The target is an acyl carrier protein from Nevskiaceae.

Target sequence: MSTPTQAEIFEQIKVLLVELFETDPAKITLEAKLYEDLEIDSIDAIDLILKLKDYTGKKVRPEDFKHVRSVNDVVVAVESLFAAVPATPSSPQ

Starting antibody Fv, with heavy (H:) and light (L:) chains each numbered sequentially and prefixes reserved for antibody residues: VH: EVQLLESGGGLVQPGGSLRLSCAASGFTFRKRAMNWVRQAPGKGLEWVSSISRRGSNSYYADSLKGRFTISRDNSKNTLYLQMNSLRAEDTAVYYCARQFLSGADIWGQGTLVTVSS VL: QSVLTQPPSASGTPGQRVTISCTGTSSDIELGDDASWYQQLPGTAPKLLIYGNSNRPSGVPNRFSGSKSGTSASLAISGLRSEDFADYYCGTVDISRQRLVFGGGTRLEIK

In silico complex, binder last:
């Protein structure tokens, strides 16, 4: 299966925000700010990242979410996770 | 007025158990993650545990894993800390604290737990 | 593990300015991105002074200010007053390690 599009990722993130945080779906836009608009704090971010690990099947790195401020930032970060190589390479470096 | 009020502290022997409660008022409790933070006499602040707003995930300091359980009842606006297998080093004031961004903006007055023979 | 290092004490005289540092000791902590500061007056619960490195909650005087430089955060207190005698803590959330972290605290003396 191919890597999901940003639009597909956005829809999945919207589902997660509603499930985890009871976020009003009408407030969930790409431009929405996680803290200021959606009231998502750093503990909520940890919960979201755990669900994103399940969704993507990828190892989440701290730098991938270090400066995430908006829903679009989450979409871009998740898209980057799908582009990452598998975590179990066959060759040493 | 936003308030957090801890209760359930007291004197207990090593190996004993206590359950702390934190009653929340003045804000929408079910929409906020919550924390327990403790402070041993004369010492600094030590994070104990956090719980997500829906109670779906809980997080613990490494030294406390398996002995303490954080929980919440959003219908009663109450946060809990179940403490089992208590040790002398668990003696502290235990604060309930409301998560705000990467910190805590509202703190209760604390409840004292003393673990002594 | 993640550790936030603060000096154990600081001092100043009324009307002067003091700074308190908070330094992360692990590349995993990202301290300088989301530092918070707390004041704990003798016998009381901590009170949030600074969030998001430099923002003051409503009701905190502007003589309290926060800043970040690299992996260090600083709390500055200008116009020192006798009521500023307290312990001051920094803190943050380490998202990758799924934990909150506090510094060891700084006892501020007003001479």
């Amino acid at each position: 299966m191919s890597t999901p599009t940003q639009a597909e990722i956005f829809e999945q993130i919207k589902v997660l925000l509603v499930e985890l945080f009871e976020t009003d779906p009408a407030k969930i836009t790409l431009e929405a700010k996680l803290y200021e608009d959606l009231e998502i704090d750093s503990i909520d971010a940890i919960d979201l990242i755990l669900k994103l690990k399940d969704y993507t099947g990828k190892k989440v790195r701290p730098e991938d979410f270090k400066h995430v401020r908006s829903v679009n930032d989450v979409v871009v970060a998740v898209e980057s996770l799908f582009a990452a190589v598998p975590a179990t390479p066959s060759s040493p470096q | 007025e936003v308030q957090l009020l801890e209760s359930g502290g007291g004197l207990v022997q090593p190996g004993g158990s206590l359950r702390l409660s934190c009653a929340a008022s003045g804000f929408t409790f079910r929409k906020r993650a919550m924390n327990w933070v403790r402070q041993a006499p004369g010492k600094g602040l030590e994070w104990v545990s956090s719980i997500s707003r829906r109670g779906s995930n809980s997080y613990y300091a490494d030294s406390l894993k398996g002995r303490f359980t954080i929980s919440r009842d959003n219908s009663k606006n109450t946060l809990y800390l179940q403490m089992n297998s208590l040790r002398a080093e668990d003696t502290a004031v235990y604060y309930c604290a409301r998560q705000f961004l990467s910190g805590a903006d509202i703190w209760g007055q604390g409840t004292l737990v003393t673990v002594s023979s | 593990q993640s550790v936030l290092t603060q000096p154990p004490s600081a001092s100043g005289t009324p009307g002067q300015r003091v700074t308190i540092s908070c330094t992360g000791t692990s590349s995993d902590i990202e301290l300088g991105d989301d530092a918070s500061w707390y004041q704990q007056l003798p016998g009381t619960a901590p009170k949030l002074l600074i969030y998001g490195n430099s923002n003051r909650p409503s009701g905190v005087p502007n003589r309290f200010s926060g800043s970040k430089s690299g992996t260090s955060a600083s709390l500055a207190i200008s116009g020192l007053r006798s009521e500023d005698f307290a312990d001051y803590y920094c803190g943050t959330v380490d998202i990758s390690r799924q934990r909150l972290v506090f510094g060891g605290g700084t006892r501020l003396e007003i001479k």

All the structures here are models, and every effect on binding is a prediction drawn from them rather than a measurement.

## Design 1: H:R54L

We begin in CDR-H2 with H:R54L. The original arginine hydrogen-bonds to the backbone of target E19 and rests against L20 and E22.

The change is predicted to be tolerated, with no real gain, so the starting sequence remains our working design. Leucine keeps only the contact with E22. The hydrogen bond, it seems, is one this interface can spare.

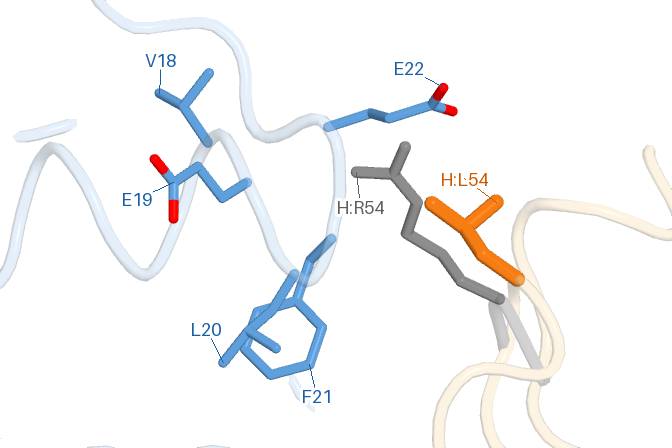
H:R54L beside target residues V18 through E22, with the old side chain in gray, the new one in orange and the target's residues in blue. Each close-up shows one of several predicted models, with close polar atoms joined by dashes; the text follows the consensus of the predictions, so the two can differ.

## Design 2: L:E30Y/L:S96T

Now to the light chain, with L:E30Y/L:S96T. In CDR-L1, the glutamate lies against target K66 and forms a salt bridge with it. In CDR-L3, the serine touches P62.

Predicted binding is essentially unchanged, and we keep neither change. The tyrosine only grazes K66 and H67, and the threonine hardly reaches P62. Perhaps the original contacts contribute little, as is common for exposed salt bridges, though two simultaneous changes can mask each other.

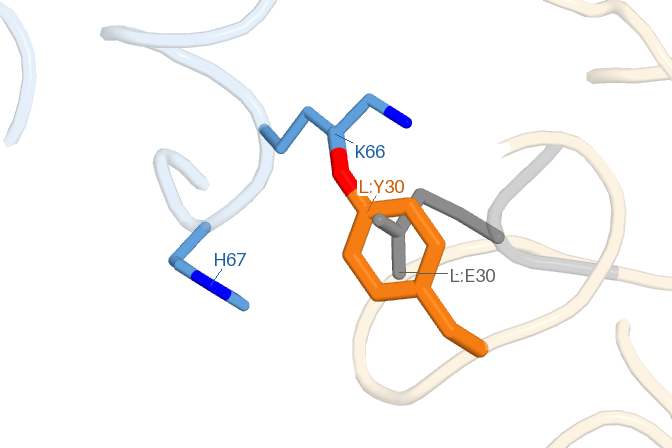
L:E30Y near target K66 and H67, with the old binder laid onto the new pose.

## Design 3: H:R54Y

With H:R54Y we return to the arginine that meets the E19 backbone, L20 and E22, this time substituting an aromatic ring.

The calculation disfavors it, and the working design stands. Tyrosine touches only E22, and across the interface L:E30 loses its packing against K66. Leucine gave up the same local contacts without penalty, so their loss cannot be the whole explanation. The broad, rigid ring may simply be harder to accommodate.

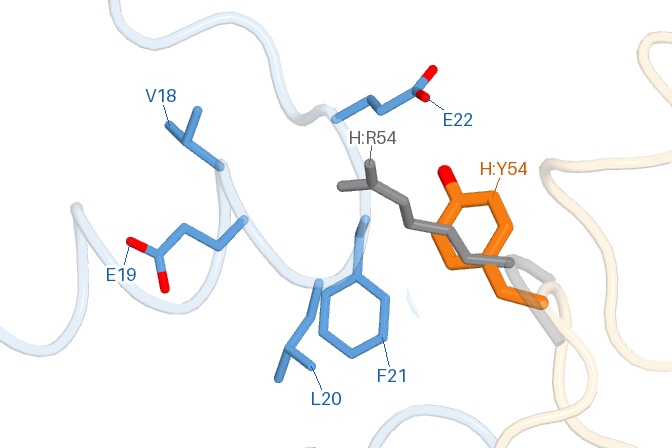
H:R54Y alongside target V18, E19, L20, F21 and E22.

## Design 4: H:A33M/L:D33R

Next comes one change in each chain, H:A33M/L:D33R. The small CDR-H1 alanine sits against target I43, while the CDR-L1 aspartate sits against K66.

Together they are predicted to be severely damaging, and both are dropped. The model no longer places the antibody reliably, so we have no new contacts to read. Methionine might crowd I43, and arginine might be repelled by K66 and nearby R69. Either is plausible, and this pair cannot tell us which matters.

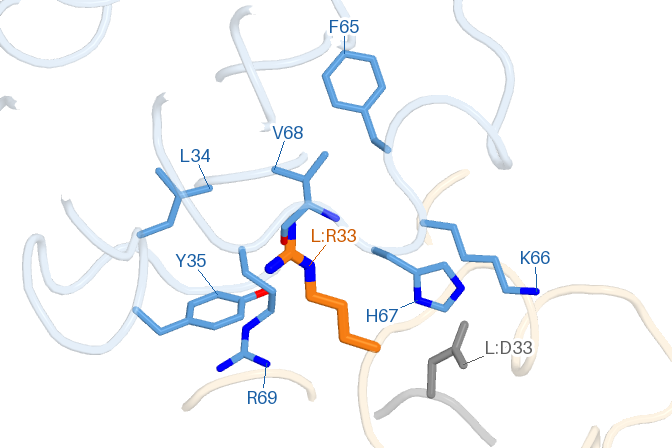
L:D33R among target L34, Y35 and F65 through R69, with the variant laid onto the earlier design's pose.

## Design 5: L:D33Q

L:D33Q changes just the aspartate that touches target K66, replacing it with a longer, neutral side chain.

We see no appreciable effect on predicted binding, and the aspartate stays. Glutamine finds no lasting contact, and L:E30 stops packing against K66. So the negative charge appears dispensable at this stage. Removing a charge is milder than reversing it, however, and the previous result remains unresolved.

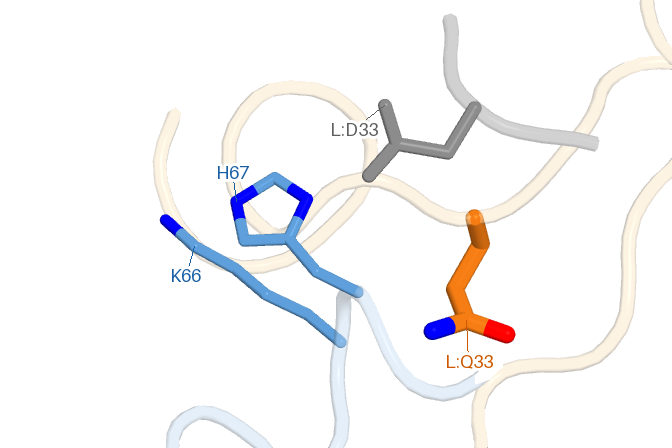
L:D33Q with target K66 and H67.

## Design 6: H:L101S/H:S102T/L:D34L

Here we take H:L101S/H:S102T/L:D34L together. In CDR-H3, the leucine leans on target Y35, and the backbones of both it and the neighboring serine hydrogen-bond to S42. The CDR-L1 aspartate has no consistent partner.

This combination is expected to enhance affinity, and it becomes the working design. H:S101 gives up Y35 but preserves the bonds to S42, which need no particular side chain. H:T102 only brushes Y35 and S42. Meanwhile, L:L34 now packs against Y35 and R69. Farther away, H:R53 adds packing and a backbone hydrogen bond with D44, and H:S56 bonds to D47.

Notice that the job of covering Y35 passes from the heavy chain to the light. Leucine probably suits that ring and the hydrocarbon stem of R69 better than aspartate does, but the gain belongs to the three changes as a group.

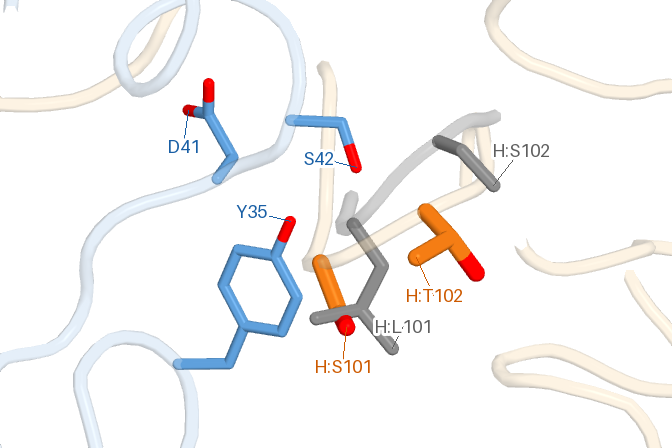
H:L101S and H:S102T next to target Y35, D41 and S42.

## Design 7: L:L34F

L:L34F enlarges the leucine we just introduced, which lies against target Y35 and R69.

The calculation neither favors nor disfavors the ring, so we continue with leucine. Phenylalanine reaches the same partners, and H:R53 picks up a salt bridge with D41. This patch appears to accept either hydrophobic side chain, with no reward for extra size.

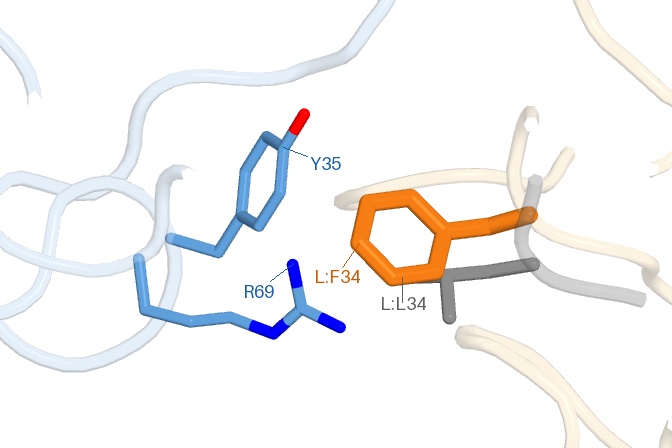
L:L34F with target Y35 and R69.

## Design 8: H:R32Q/H:S50G

Consider H:R32Q/H:S50G. The CDR-H1 arginine makes only glancing contact with target D41, and the CDR-H2 serine packs against I43.

Predicted binding is reduced, and the pair is set aside. Glutamine has no stable contact, glycine scarcely meets I43, and L:V93 also loses touch with I43. A new salt bridge from H:R53 to D41 does not make up the difference. Looser packing around I43 is a likely cause, although removing a positive charge near this acidic surface could also contribute.

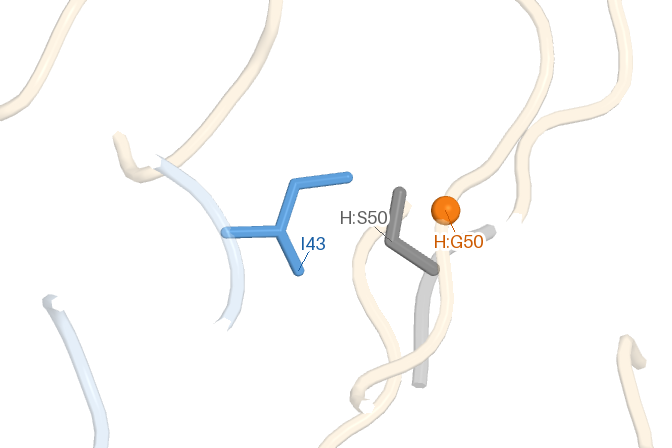
H:S50G beside target I43.

## Design 9: H:A33T

Now we have H:A33T alone. In the working design, this alanine touches target I43 and hydrogen-bonds to D41 through its backbone.

Threonine is predicted to be advantageous, and we carry it forward. It retains I43, packs against D41 and hydrogen-bonds to that aspartate as well. The gain comes even though H:R53 loses its packing and backbone bond with D44, and H:R54 slips off L20.

Because this is a single change, we can give it the credit. Threonine offers a methyl group and a hydroxyl in a compact shape, which probably suits a spot where a hydrophobic residue adjoins an acidic one.

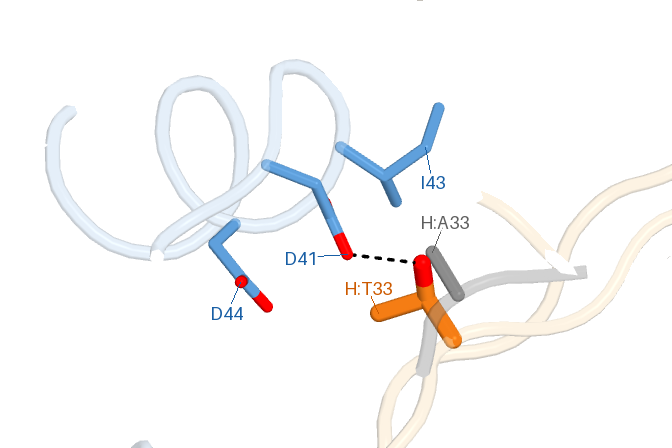
H:A33T among target D41, I43 and D44.

## Design 10: L:L31V/L:I95F

Back in the light chain, we try L:L31V/L:I95F. The CDR-L1 leucine just skims target K66, and the CDR-L3 isoleucine rests on I46.

The calculation favors this pair, so both enter the working design. Valine makes no persistent contact, but phenylalanine spreads across A45, I46, I49, P62 and K66. Elsewhere, H:T102 settles against Y35, the L:S27 backbone bonds to K66, and L:E30 packs on H67. In exchange, the L:E30 salt bridge with K66 goes, along with the H:Q99 contact with I43 and one H:S101 bond to S42.

The ring seems to fill a largely hydrophobic hollow between target helices. That is the likelier source of the gain, although neither change is tested alone.

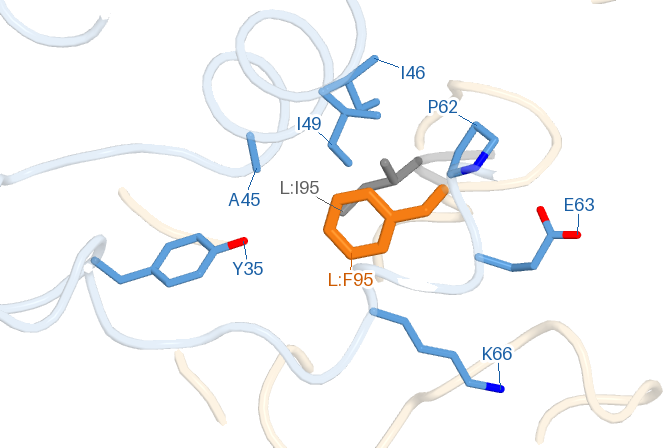
L:I95F with target Y35, A45, I46, I49, P62, E63 and K66.

## Design 11: H:S50N/H:R53N/L:L34E

H:S50N/H:R53N/L:L34E involves several parts of the interface. The serine touches target I43, and the leucine covers Y35 and R69. The CDR-H2 arginine packs on F21, hydrogen-bonds to the backbones of F21 and E39, and forms a salt bridge with D44.

These changes are expected to reduce affinity sharply, and none is retained. H:N50 hardly touches I43, and H:N53 makes only faint contact around L20, F21, D44 and D47. L:E34 gains a salt bridge with R69 but leaves Y35. The whole antibody shifts, pulling H:Y59 away from I43, I46 and D47, and a few new contacts elsewhere do not compensate. Losing the arginine's network is a strong suspect, but the other changes may share the blame.

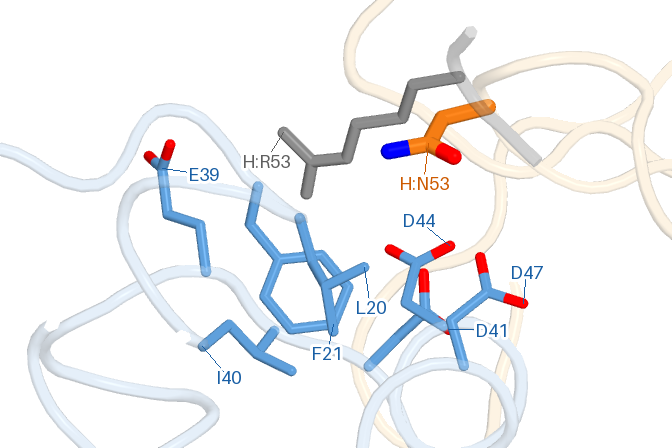
H:R53N with target L20, F21, E39, I40, D41, D44 and D47.

## Design 12: H:Y59H/L:L34I/L:F95L

On paper, H:Y59H/L:L34I/L:F95L is a set of fairly conservative changes. The CDR-H2 tyrosine lies across target I43, I46 and L50 and hydrogen-bonds to D47. The leucine meets Y35 and R69, and the phenylalanine spans A45, I46, I49, P62 and K66.

Predicted binding falls a long way, leaving the working design as it is. Histidine keeps only I46, isoleucine has no dependable contact, and L:L95 reaches just I46 and P62. Despite small gains elsewhere, all three sites lose coverage. We cannot divide the cost among them, but size and shape appear to matter even between chemically similar residues.

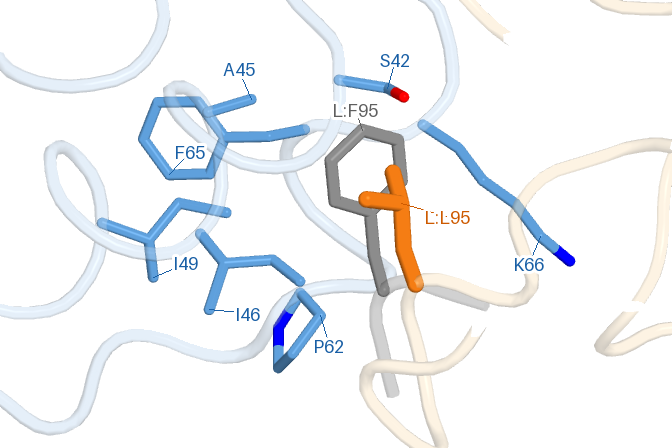
L:F95L with target S42, A45, I46, I49, P62, F65 and K66.

## Design 13: L:A35I/L:Q98E

In L:A35I/L:Q98E, the alanine at the end of CDR-L1 has no regular target contact, while the CDR-L3 glutamine lies against I46.

The pair is predicted to be damaging, and we leave it behind. Isoleucine still does not engage the target, and glutamate touches I46 and P62. Contacts reshuffle elsewhere: L:E30 regains its K66 salt bridge, for example, while H:S50 leaves I43 and H:T102 leaves Y35. A charge may be costly against this hydrophobic surface, or the bulkier isoleucine may disturb the antibody's own packing.

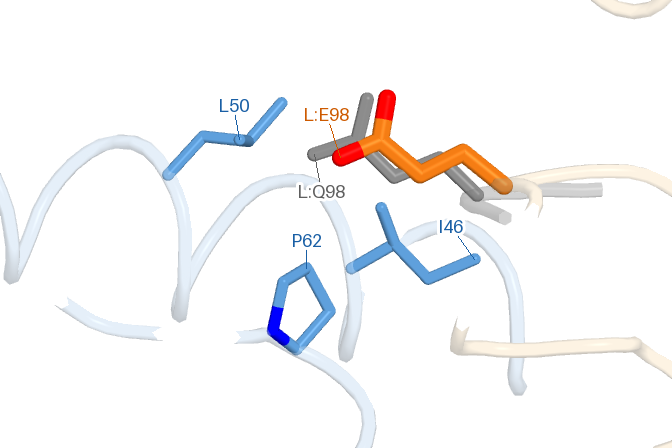
L:Q98E near target I46, L50 and P62.

## Design 14: H:A104M

H:A104M lengthens a CDR-H3 residue that makes no sustained contact with the target.

Methionine is predicted to be tolerated but brings no benefit, so alanine remains. The new side chain finds no partner either, presumably because it is too far away. H:R53 loses its bond to the F21 backbone, with no evident cost.

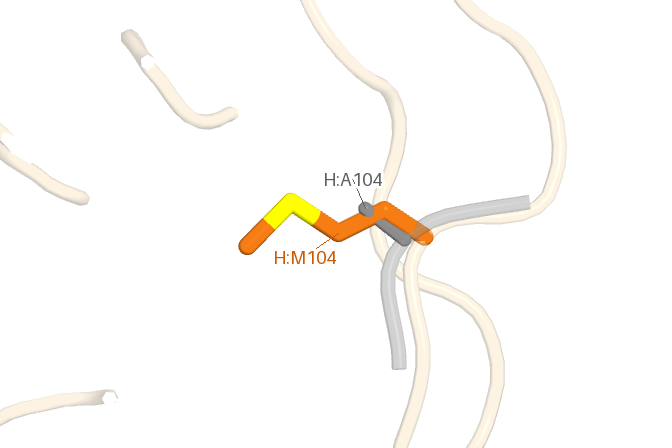
H:A104M, with no target residue close enough to be drawn.

## Design 15: H:R53V

H:R53V replaces only the arginine that packs on target F21, bonds to the F21 and E39 backbones, and pairs with D44.

The calculation strongly disfavors valine, and we keep arginine. The short side chain merely brushes L20 and D44, and L:S27 and L:E30 lose their contacts around K66 and H67. Valine, like asparagine earlier, lacks both arginine's reach and its charge. This isolated change supports our suspicion that H:R53 anchors the interface.

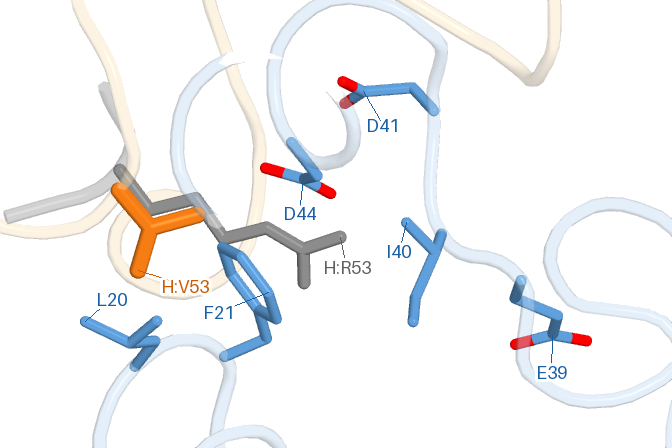
H:R53V with target L20, F21, E39, I40, D41 and D44.

## What the predictions favor

The best design overall is design 10, which carries H:A33T/H:L101S/H:S102T/L:L31V/L:D34L/L:I95F. Its predicted binding is greatly improved over the start, and its interface is modeled with confidence.

Final sequence: VH: EVQLLESGGGLVQPGGSLRLSCAASGFTFRKRTMNWVRQAPGKGLEWVSSISRRGSNSYYADSLKGRFTISRDNSKNTLYLQMNSLRAEDTAVYYCARQFSTGADIWGQGTLVTVSS VL: QSVLTQPPSASGTPGQRVTISCTGTSSDIEVGDLASWYQQLPGTAPKLLIYGNSNRPSGVPNRFSGSKSGTSASLAISGLRSEDFADYYCGTVDFSRQRLVFGGGTRLEIK

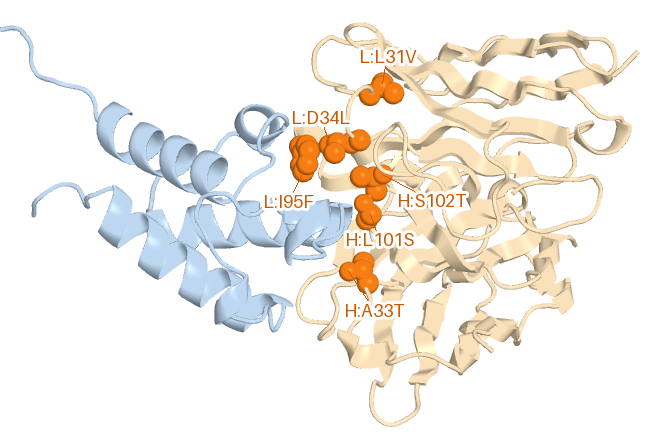
The whole final complex, with the target in pale blue, the binder in pale orange and the side chains that differ from the start as orange spheres.

So what does this target want? On its acidic side, the predictions favor a long, positive arginine at H:53, reaching D44 and the nearby backbone. They also favor a compact threonine at H:33, which in the final model bonds to D41 and D44 while touching I43.

Over the hydrophobic surface around I43, I46 and I49, they favor designs with broad aromatic coverage: tyrosine at H:59, which also bonds to D47, and phenylalanine at L:95. Serine at H:50 helps enclose I43, the H:101 backbone holds S42, and either leucine or phenylalanine at L:34 covers Y35 and R69.

The clearest things to avoid are a short, neutral residue at H:53 and tyrosine at H:54. With less certainty, since these changes come in groups, the calculations also discourage shrinking the aromatics, loosening the packing around I43, placing acids against hydrophobic patches, and combining a long side chain at H:33 with a positive charge at L:33.